Q: The target is the TY-Chap C-terminal domain-containing protein from Williamsia: MASRRTGTPRTGTRGISDELEQLLTLSRAQIDRALTDDGARDGLIELSLDEDLELREAAAAALDRGDDEHARAYEQEASAWRHTARLLRGETGSDRSARSRTA

The starting nanobody, numbered sequentially along its chain, is: QVQLVESGGGLVQAGASLRLSCAASGSIGIHLIKYMGWYRQAPGKQRELVAAIERVLGDTNYADSVKGRFTISRDRAKNMVYLQMNSLKPEDTAVYYCNFDYKFFGVLYESWGQGTQVTVSS

Predicted complex (target, then binder):
């Protein structure tokens, strides 16, 4: 049975918060801290990249045992952690032009 | 599918400790688990959250009634989650359910165990 967690999308930093929450990688508390504390943000980038690596190792192990479906699922989750790191480094990269134009 | 097996319940005296364990069986979801938690349901009551842990980063959340007495932890290498329950009280008497949220191709699913009885006598 599938269920989803809902976020509270808002403008500005809350839009980034909604994107991060929808990736289902960081906790809400960690997202909130990353958006207000540069040191916490840097630490969470490193943790995200560490998780990416562990999942890609799990994907390789799944391939070795012939479990292609789990290998792809692990790689997709690893990509969510890379996306998390990218959002934390680049804010809202795909929406950067819209934010810049309002300045 | 992920099957969850709880263990460690039982009958104990007030003030005692118990450790509940939950294992996910099957290969699906072992590295894809996002949240692991324990819920409880006493007779005539709604099922309530006891404790939850985010699997990867370890953030925890506890019901106020168990803070300081219960500790949730996980072991990623063993695909296990634990609930250490100290200073048990009669009001902790309930069926305890393990609950995992896992992510499979971007979609969030959840699984529930069958429950393990914890009974605390005064």
């Amino acid at each position: 049975m599938a269920s989803r967690r809902t976020g509270t999308p808002r403008t500005g930093t809350r839009g980034i918060s909604d994107e991060l929450e929808q990736l289902l990688t960081l906790s809400r508390a960690q997202i909130d801290r990353a958006l207000t504390d540069d040191g916490a943000r840097d630490g969470l980038i490193e943790l995200s990249l560490d998780e990416d690596l562990e999942l890609r190792e799990a994907a390789a192990a799944a391939l070795d045992r012939g479990d292609d479906e789990h290998a792809r699922a692990y790689e997709q989750e690893a990509s969510a952690w890379r996306h998390t790191a990218r959002l934390l480094r680049g804010e809202t990269g795909s929406d950067r032009s819209a934010r810049s134009r309002t300045a | 599918q992920v099957q969850l097996v709880e263990s460690g319940g039982g009958l104990v005296q007030a003030g005692a400790s118990l450790r509940l364990s939950c294992a996910a069986s099957g290969s699906i979801g072992i590295h894809l688990i996002k949240y692991m938690g324990w819920y409880r349901q006493a007779p005539g009551k709604q099922r309530e959250l006891v404790a939850a842990i985010e699997r990867v980063l370890g953030d925890t959340n506890y019901a106020d009634s168990v803070k300081g007495r219960f500790t949730i932890s996980r072991d990623r290498a063993k695909n296990m989650v634990y609930l250490q329950m100290n200073s048990l009280k009669p009001e902790d008497t309930a069926v305890y359910y393990c609950n995992f949220d896992y992510k499979f191709f971007g979609v969030l699913y959840e699984s529930w165990g069958q429950g393990t009885q914890v009974t605390v006598s005064s």

A: All structures and binding changes here come from computational predictions, not measurements.

Q: Is predicted binding enhanced by the L32D/E54L variant?

A: No, greatly diminished, with no reliable pose. In CDR1, L32 lies against the target's Y74 and E77, while the binder's E54, in CDR2, has no steady contact. Aspartate may be repelled by E77, though neither mutation is tested alone.

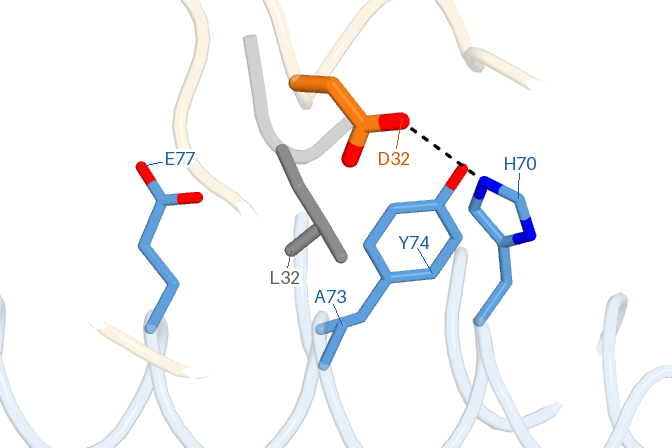
L32D near the target's Y74 and E77, with the old side chain gray, the new one orange and target residues blue. Dashes in these pictures mark polar contacts in a single prediction; the description keeps to bonds found in a majority of the models.

Q: How would K34N change the modelled interaction?

A: It would weaken it sharply. K34, in CDR1, hydrogen-bonds to the backbone of the target's L24, and with asparagine no dependable pose emerges. The shorter, neutral side chain may be unable to reach.

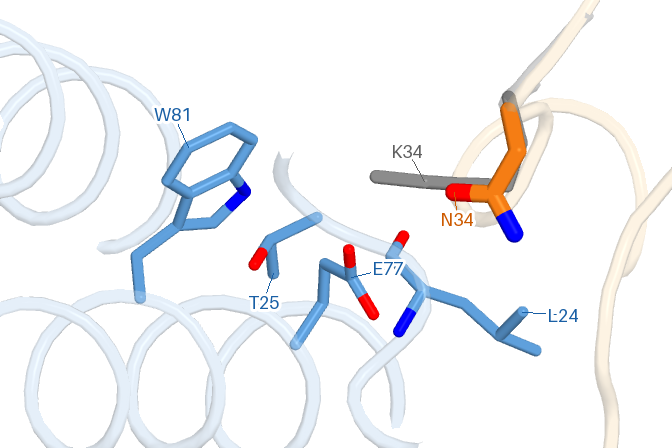
K34N laid onto the baseline pose, near the target's L24, T25 and E77.

Q: Is predicted binding preserved, improved or reduced following V107M?

A: Preserved. Neither side chain at this CDR3 position touches the target consistently. The binder's Y35, N61 and D101 pick up contacts with the target's M1, to no apparent benefit.

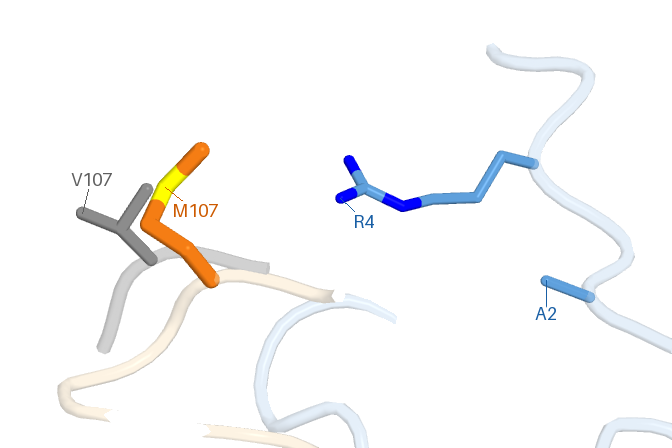
V107M with the target's A2 and R4.

Q: Does L57H give the target a stronger predicted partner than the baseline?

A: No, an equivalent one. Histidine rests against the target's Q30 and L47 just as leucine does, so this CDR2 position seems to tolerate some polarity.

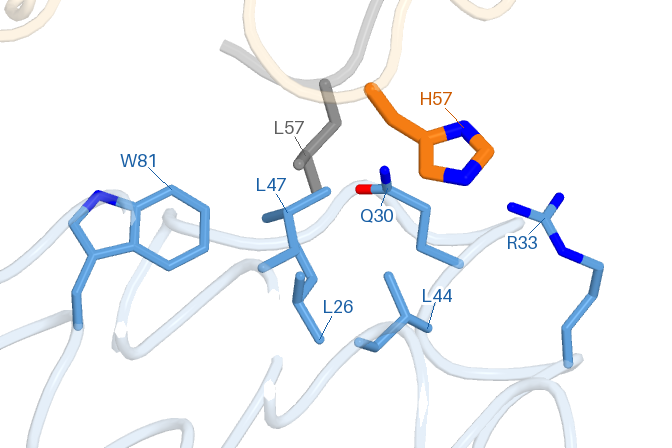
L57H near the target's Q30 and L47.

Q: In the model, does K34H tighten or loosen the complex?

A: It loosens it greatly, leaving no trustworthy pose. Like asparagine, histidine is shorter than lysine and mostly uncharged, which suggests the bond to the target's L24 backbone needs reach, positive charge or both.

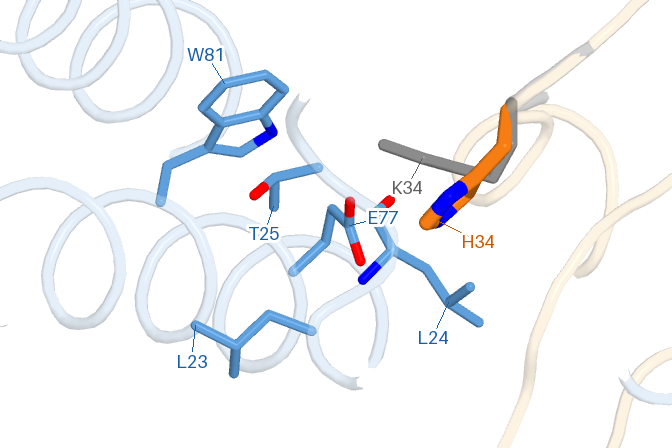
K34H laid onto the baseline pose, near the target's L24, T25 and E77.

Q: Is predicted binding lower or higher after G29S/D59K?

A: Lower. In CDR1, position 29 goes from no steady contact to packing and a backbone hydrogen bond with the target's Y74. In CDR2, D59's hydrogen bond to the target's Q30 gives way to a lysine that only grazes A29. That loss may outweigh the gain.

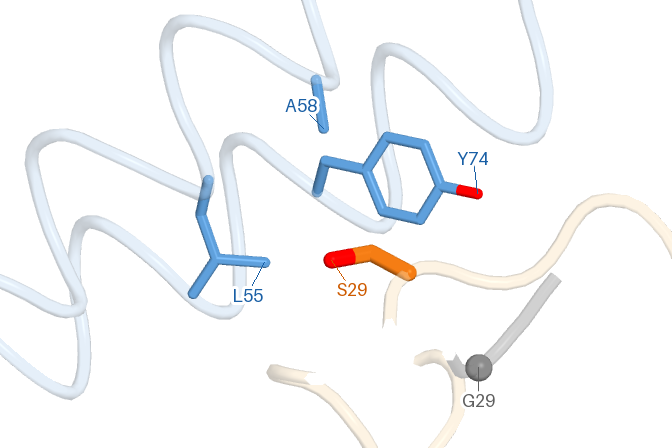
G29S near the target's Y74, with the old binder laid onto the new pose.

Q: Is binding expected to be enhanced by L32G/V56W?

A: No, severely diminished, and the pose becomes uncertain. Glycine removes the side chain that meets the target's Y74 and E77. Tryptophan may be too bulky where V56, in CDR2, fits against the target's E51 and W81. Either could be responsible.

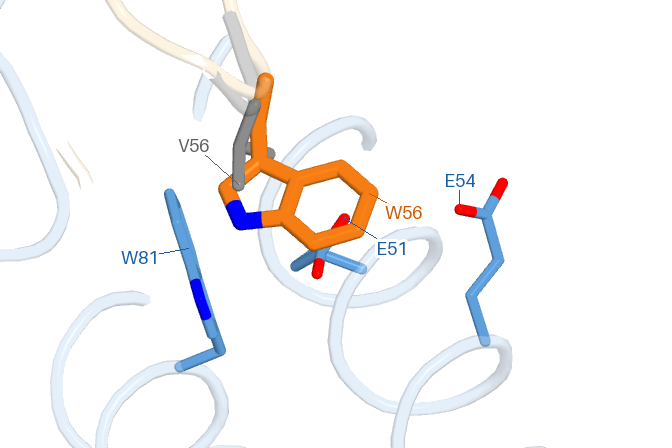
V56W laid onto the baseline pose, near the target's E51 and W81.

Q: How would F104N change the predicted interaction?

A: It would weaken it. F104, in CDR3, lies on the target's E69 and A73, whereas asparagine only brushes A73. Neighboring F105 also loses E69. The ring's broad surface probably helps seat the loop on this helix.

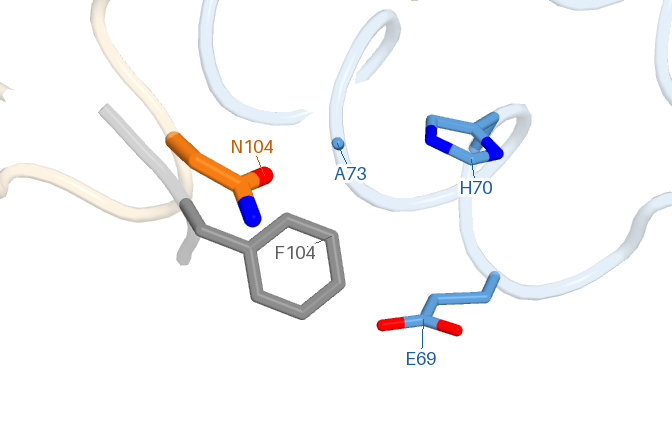
F104N near the target's E69, H70 and A73.

Q: Is modelled binding preserved, improved or reduced following H31Q/L57S?

A: Improved, with a shifted pose, and this becomes the baseline. In CDR1, glutamine keeps histidine's contacts with the target's L55, A58 and Y74. Serine trades leucine's packing on the target's Q30 and L47 for a hydrogen bond to Q30, whose amide suits a hydroxyl. This variant cannot separate the two effects.

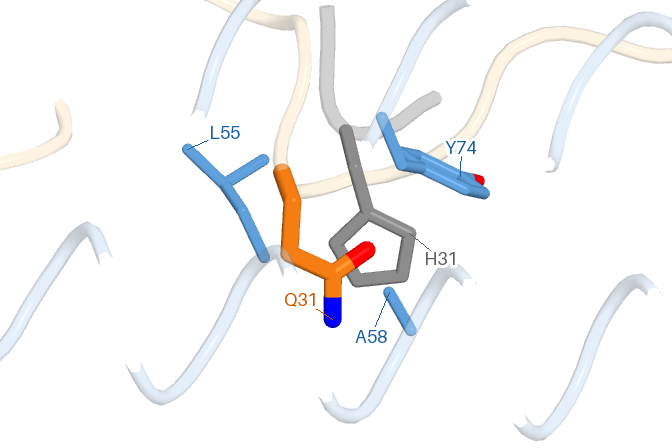
H31Q near the target's L55, A58 and Y74.

Q: Does E54D make the nanobody a stronger predicted partner?

A: Yes, stronger, and it is carried forward. Both side chains only skim the target's Q30, so direct contact doesn't explain it. The binder's L32 gains the target's A73, and D59 recovers its hydrogen bond to Q30. Perhaps the shorter acid lets the loops settle better.

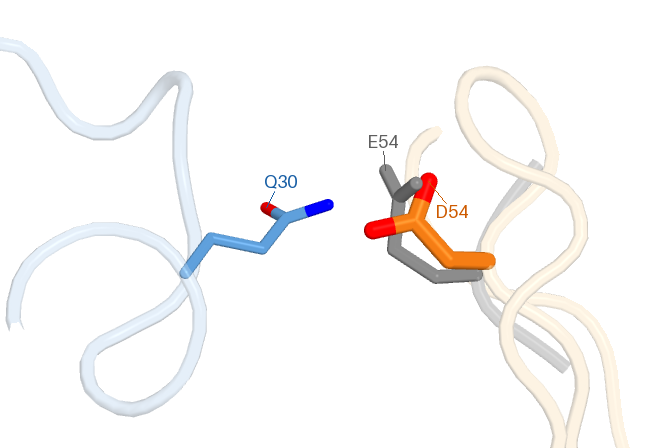
The binder's E54D near the target's Q30.

Q: Does V56P/S57A tighten or loosen the modelled complex?

A: It loosens it considerably. Proline keeps valine's contacts with the target's E51 and W81 but loses L47. Alanine cannot make serine's hydrogen bond to the target's Q30, and D59's bond goes too. The binder's Q31 also leaves the target's A58 and Y74. Losing both bonds is a plausible cause.

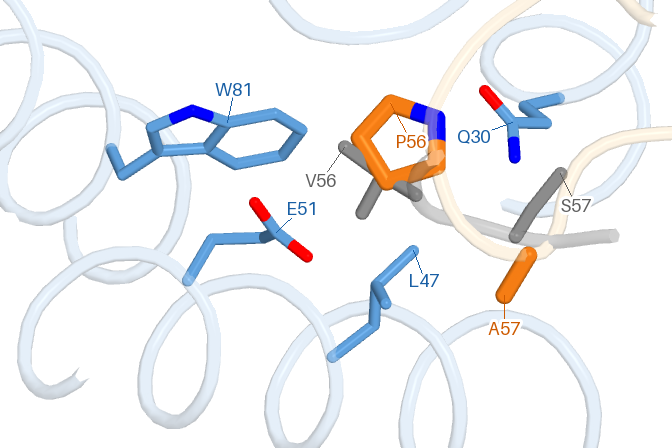
V56P/S57A near the target's Q30, L47, E51 and W81.

Q: Is computed binding lower or higher after D59G/K103R?

A: Much lower. K103, in CDR3, bonds to the target's L23 backbone, rests on L24 and E77, and forms a salt bridge with E77. Arginine keeps most of this and adds a bond to L24's backbone. Glycine loses D59's bond to the target's Q30, and S57's disappears too. That points toward D59G without isolating it.

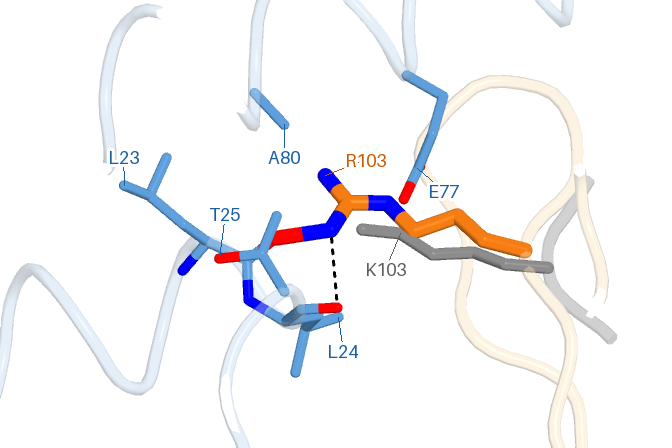
K103R near the target's L23, L24 and E77.

Q: Is predicted binding enhanced by V56L?

A: No, greatly diminished. Leucine touches the target's L47, E51 and W81 just as valine does, but in CDR1, Q31 loses the target's A58 and Y74, and L32 loses A73. One extra carbon may be enough to lever the binder out of place.

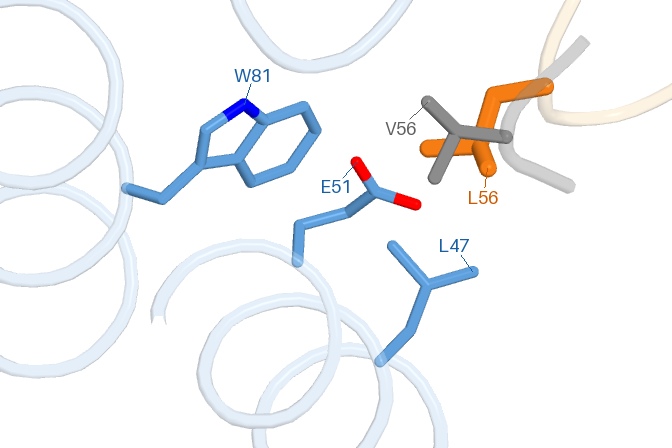
V56L near the target's L47, E51 and W81.

Q: How would L32M/K103G change the computed interaction?

A: It would weaken it greatly. Methionine retains leucine's contacts with the target's A73, Y74 and E77, but glycine gives up all of K103's, making it the likelier cause. The binder's K34 pairs with E77 instead, while losing a bond to the target's T25 backbone. G29 gains a bond to the target's Y74 as Q31 leaves that ring.

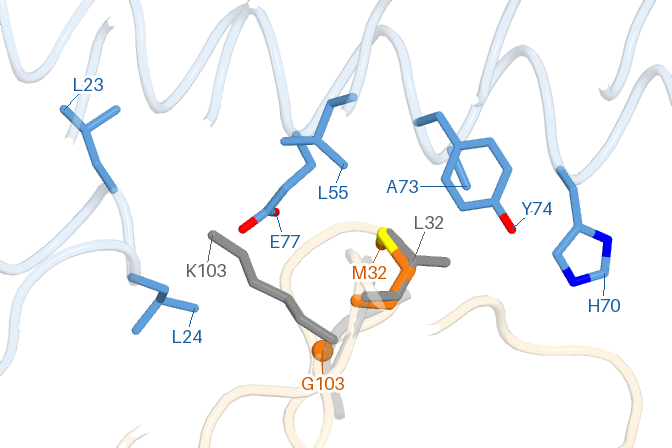
L32M/K103G near the target's L23, L24, A73, Y74 and E77.

Q: Is predicted binding preserved, improved or reduced following Q31K?

A: Preserved. Lysine exchanges glutamine's packing on the target's L55, A58 and Y74 for contact and a salt bridge with the target's E54. The trade appears even, so the baseline keeps Q31.

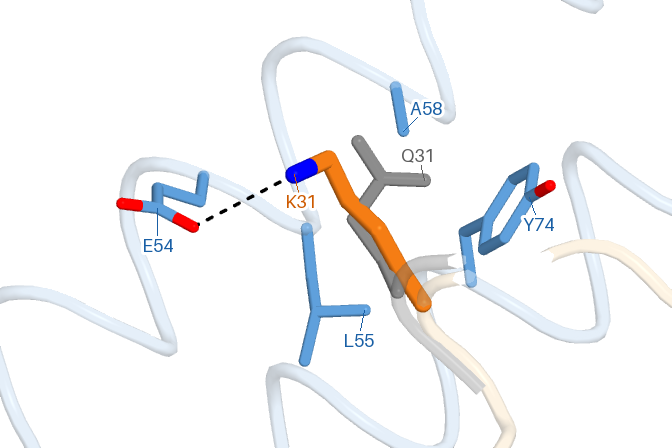
Q31K near the target's E54, L55, A58 and Y74.

Q: Does Q31H give the target a stronger partner in the model?

A: No, an equivalent one. Histidine makes the same contacts with the target's L55, A58 and Y74, and the binder's L108 gains the target's L24. Since this reversion costs nothing apparent, L57S probably supplies the gain of H31Q/L57S.

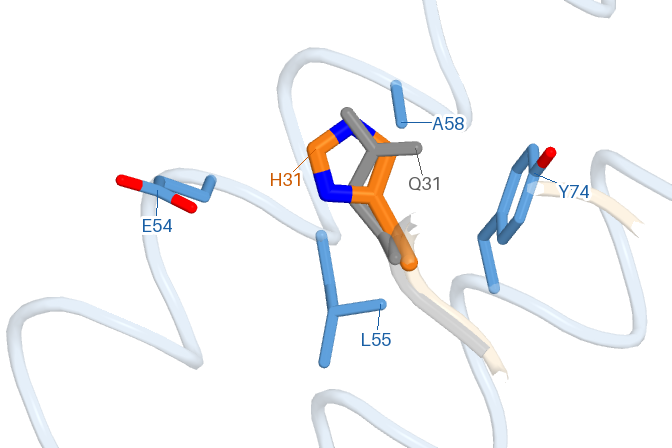
Q31H near the target's L55, A58 and Y74.

Q: Does V56Y/F105Y tighten or loosen the predicted complex?

A: It loosens it greatly. In CDR3, F105 lies along the target's E69, R72, A73 and Q76. Tyrosine keeps the last three and hydrogen-bonds to R72 and the E69 backbone. However, Y56 loses valine's contact with the target's L47, and D59 loses its bond to Q30. Crowding at 56 would fit the leucine result, though F105Y isn't tested alone.

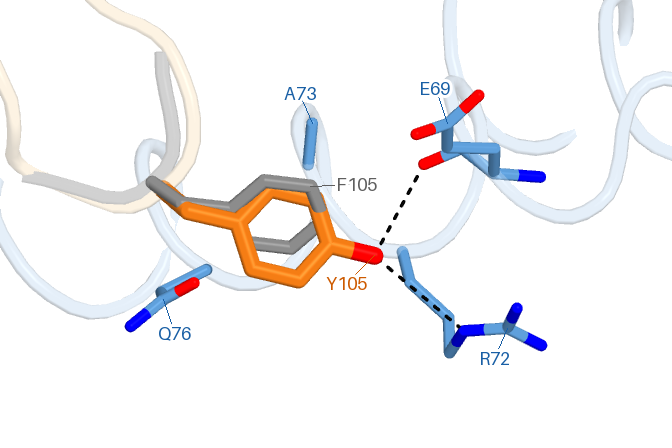
F105Y near the target's E69, R72, A73 and Q76.

Q: Is modelled binding lower or higher after G29A/R55N?

A: Far lower. Alanine rests on the target's Y74, which glycine only grazes, but asparagine gives up the salt bridge from R55, in CDR2, to the target's E51. The binder's L32 also loses the target's A73, and K34 its bond to L24. The missing charge pair is the likelier cause.

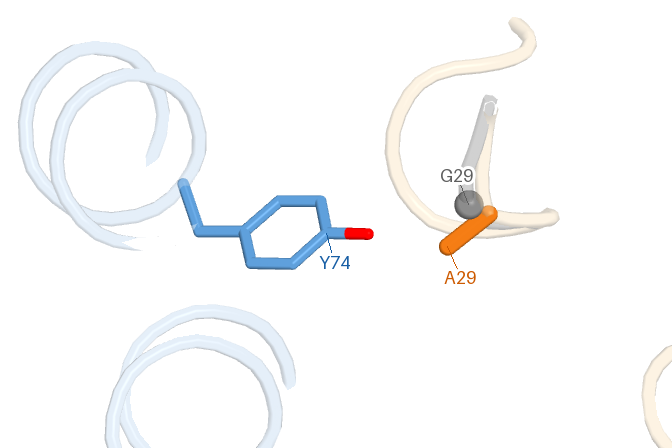
G29A near the target's Y74.

Q: Is predicted binding enhanced by I30Y/V56P?

A: Yes, enhanced, and it becomes the baseline. Neither isoleucine nor tyrosine at 30, in CDR1, makes steady contact. Proline keeps valine's contacts with the target's L47, E51 and W81, while Q31 loses the target's Y74. These contacts don't explain the gain; proline may stiffen CDR2, or tyrosine may act indirectly. The result does cast suspicion on S57A in the earlier proline variant.

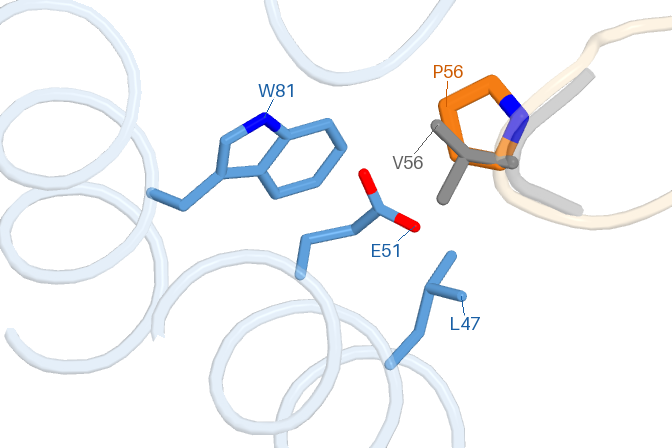
V56P near the target's L47, E51 and W81.

Q: Which design is best overall?

A: The one carrying I30Y/H31Q/E54D/V56P/L57S, predicted to bind far better than the start, with a confidently modelled interface: QVQLVESGGGLVQAGASLRLSCAASGSIGYQLIKYMGWYRQAPGKQRELVAAIDRPSGDTNYADSVKGRFTISRDRAKNMVYLQMNSLKPEDTAVYYCNFDYKFFGVLYESWGQGTQVTVSS

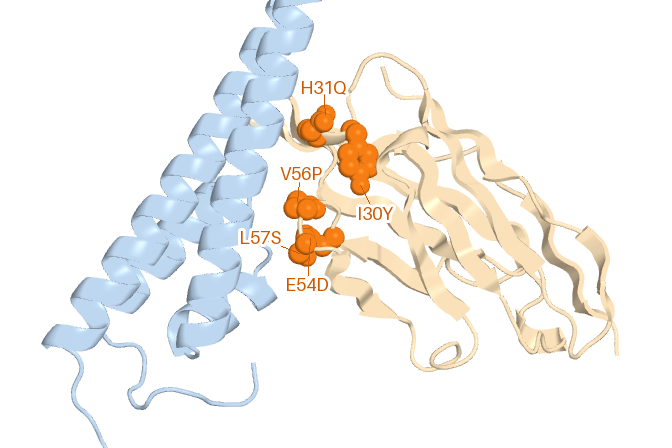
The final complex, with the target pale blue, the binder pale orange and side chains that differ from the start as orange spheres.

Q: What does this target want from a binder?

A: The predictions favor long, positive side chains facing its acids and exposed loop backbone. The binder's K34 bonds to the target's L24 and T25, K103 to L23, L24 and E77, and R55 to E51. Framework R76 pairs with the target's E54.

They also favor hydrophobic side chains along the helices: the binder's L32 on the target's Y74 and E77, and F104 and F105 on the stretch from E69 to Q76. Position 56 suits something compact, valine or proline, against the target's L47, E51 and W81. Nearby, the preference is for short polar residues: aspartate at 54, serine at 57 bonding to the target's Q30, and aspartate at 59, which ends up paired with the target's R33. Positions 31 and 107 tolerate the changes tried.

The predictions argue against bulk at 56, shorter replacements for K34 and losing the ring at 104. Less certainly, because those mutations come in pairs, they disfavor aspartate or glycine at 32 and removing the native charge at 55, 59 or 103.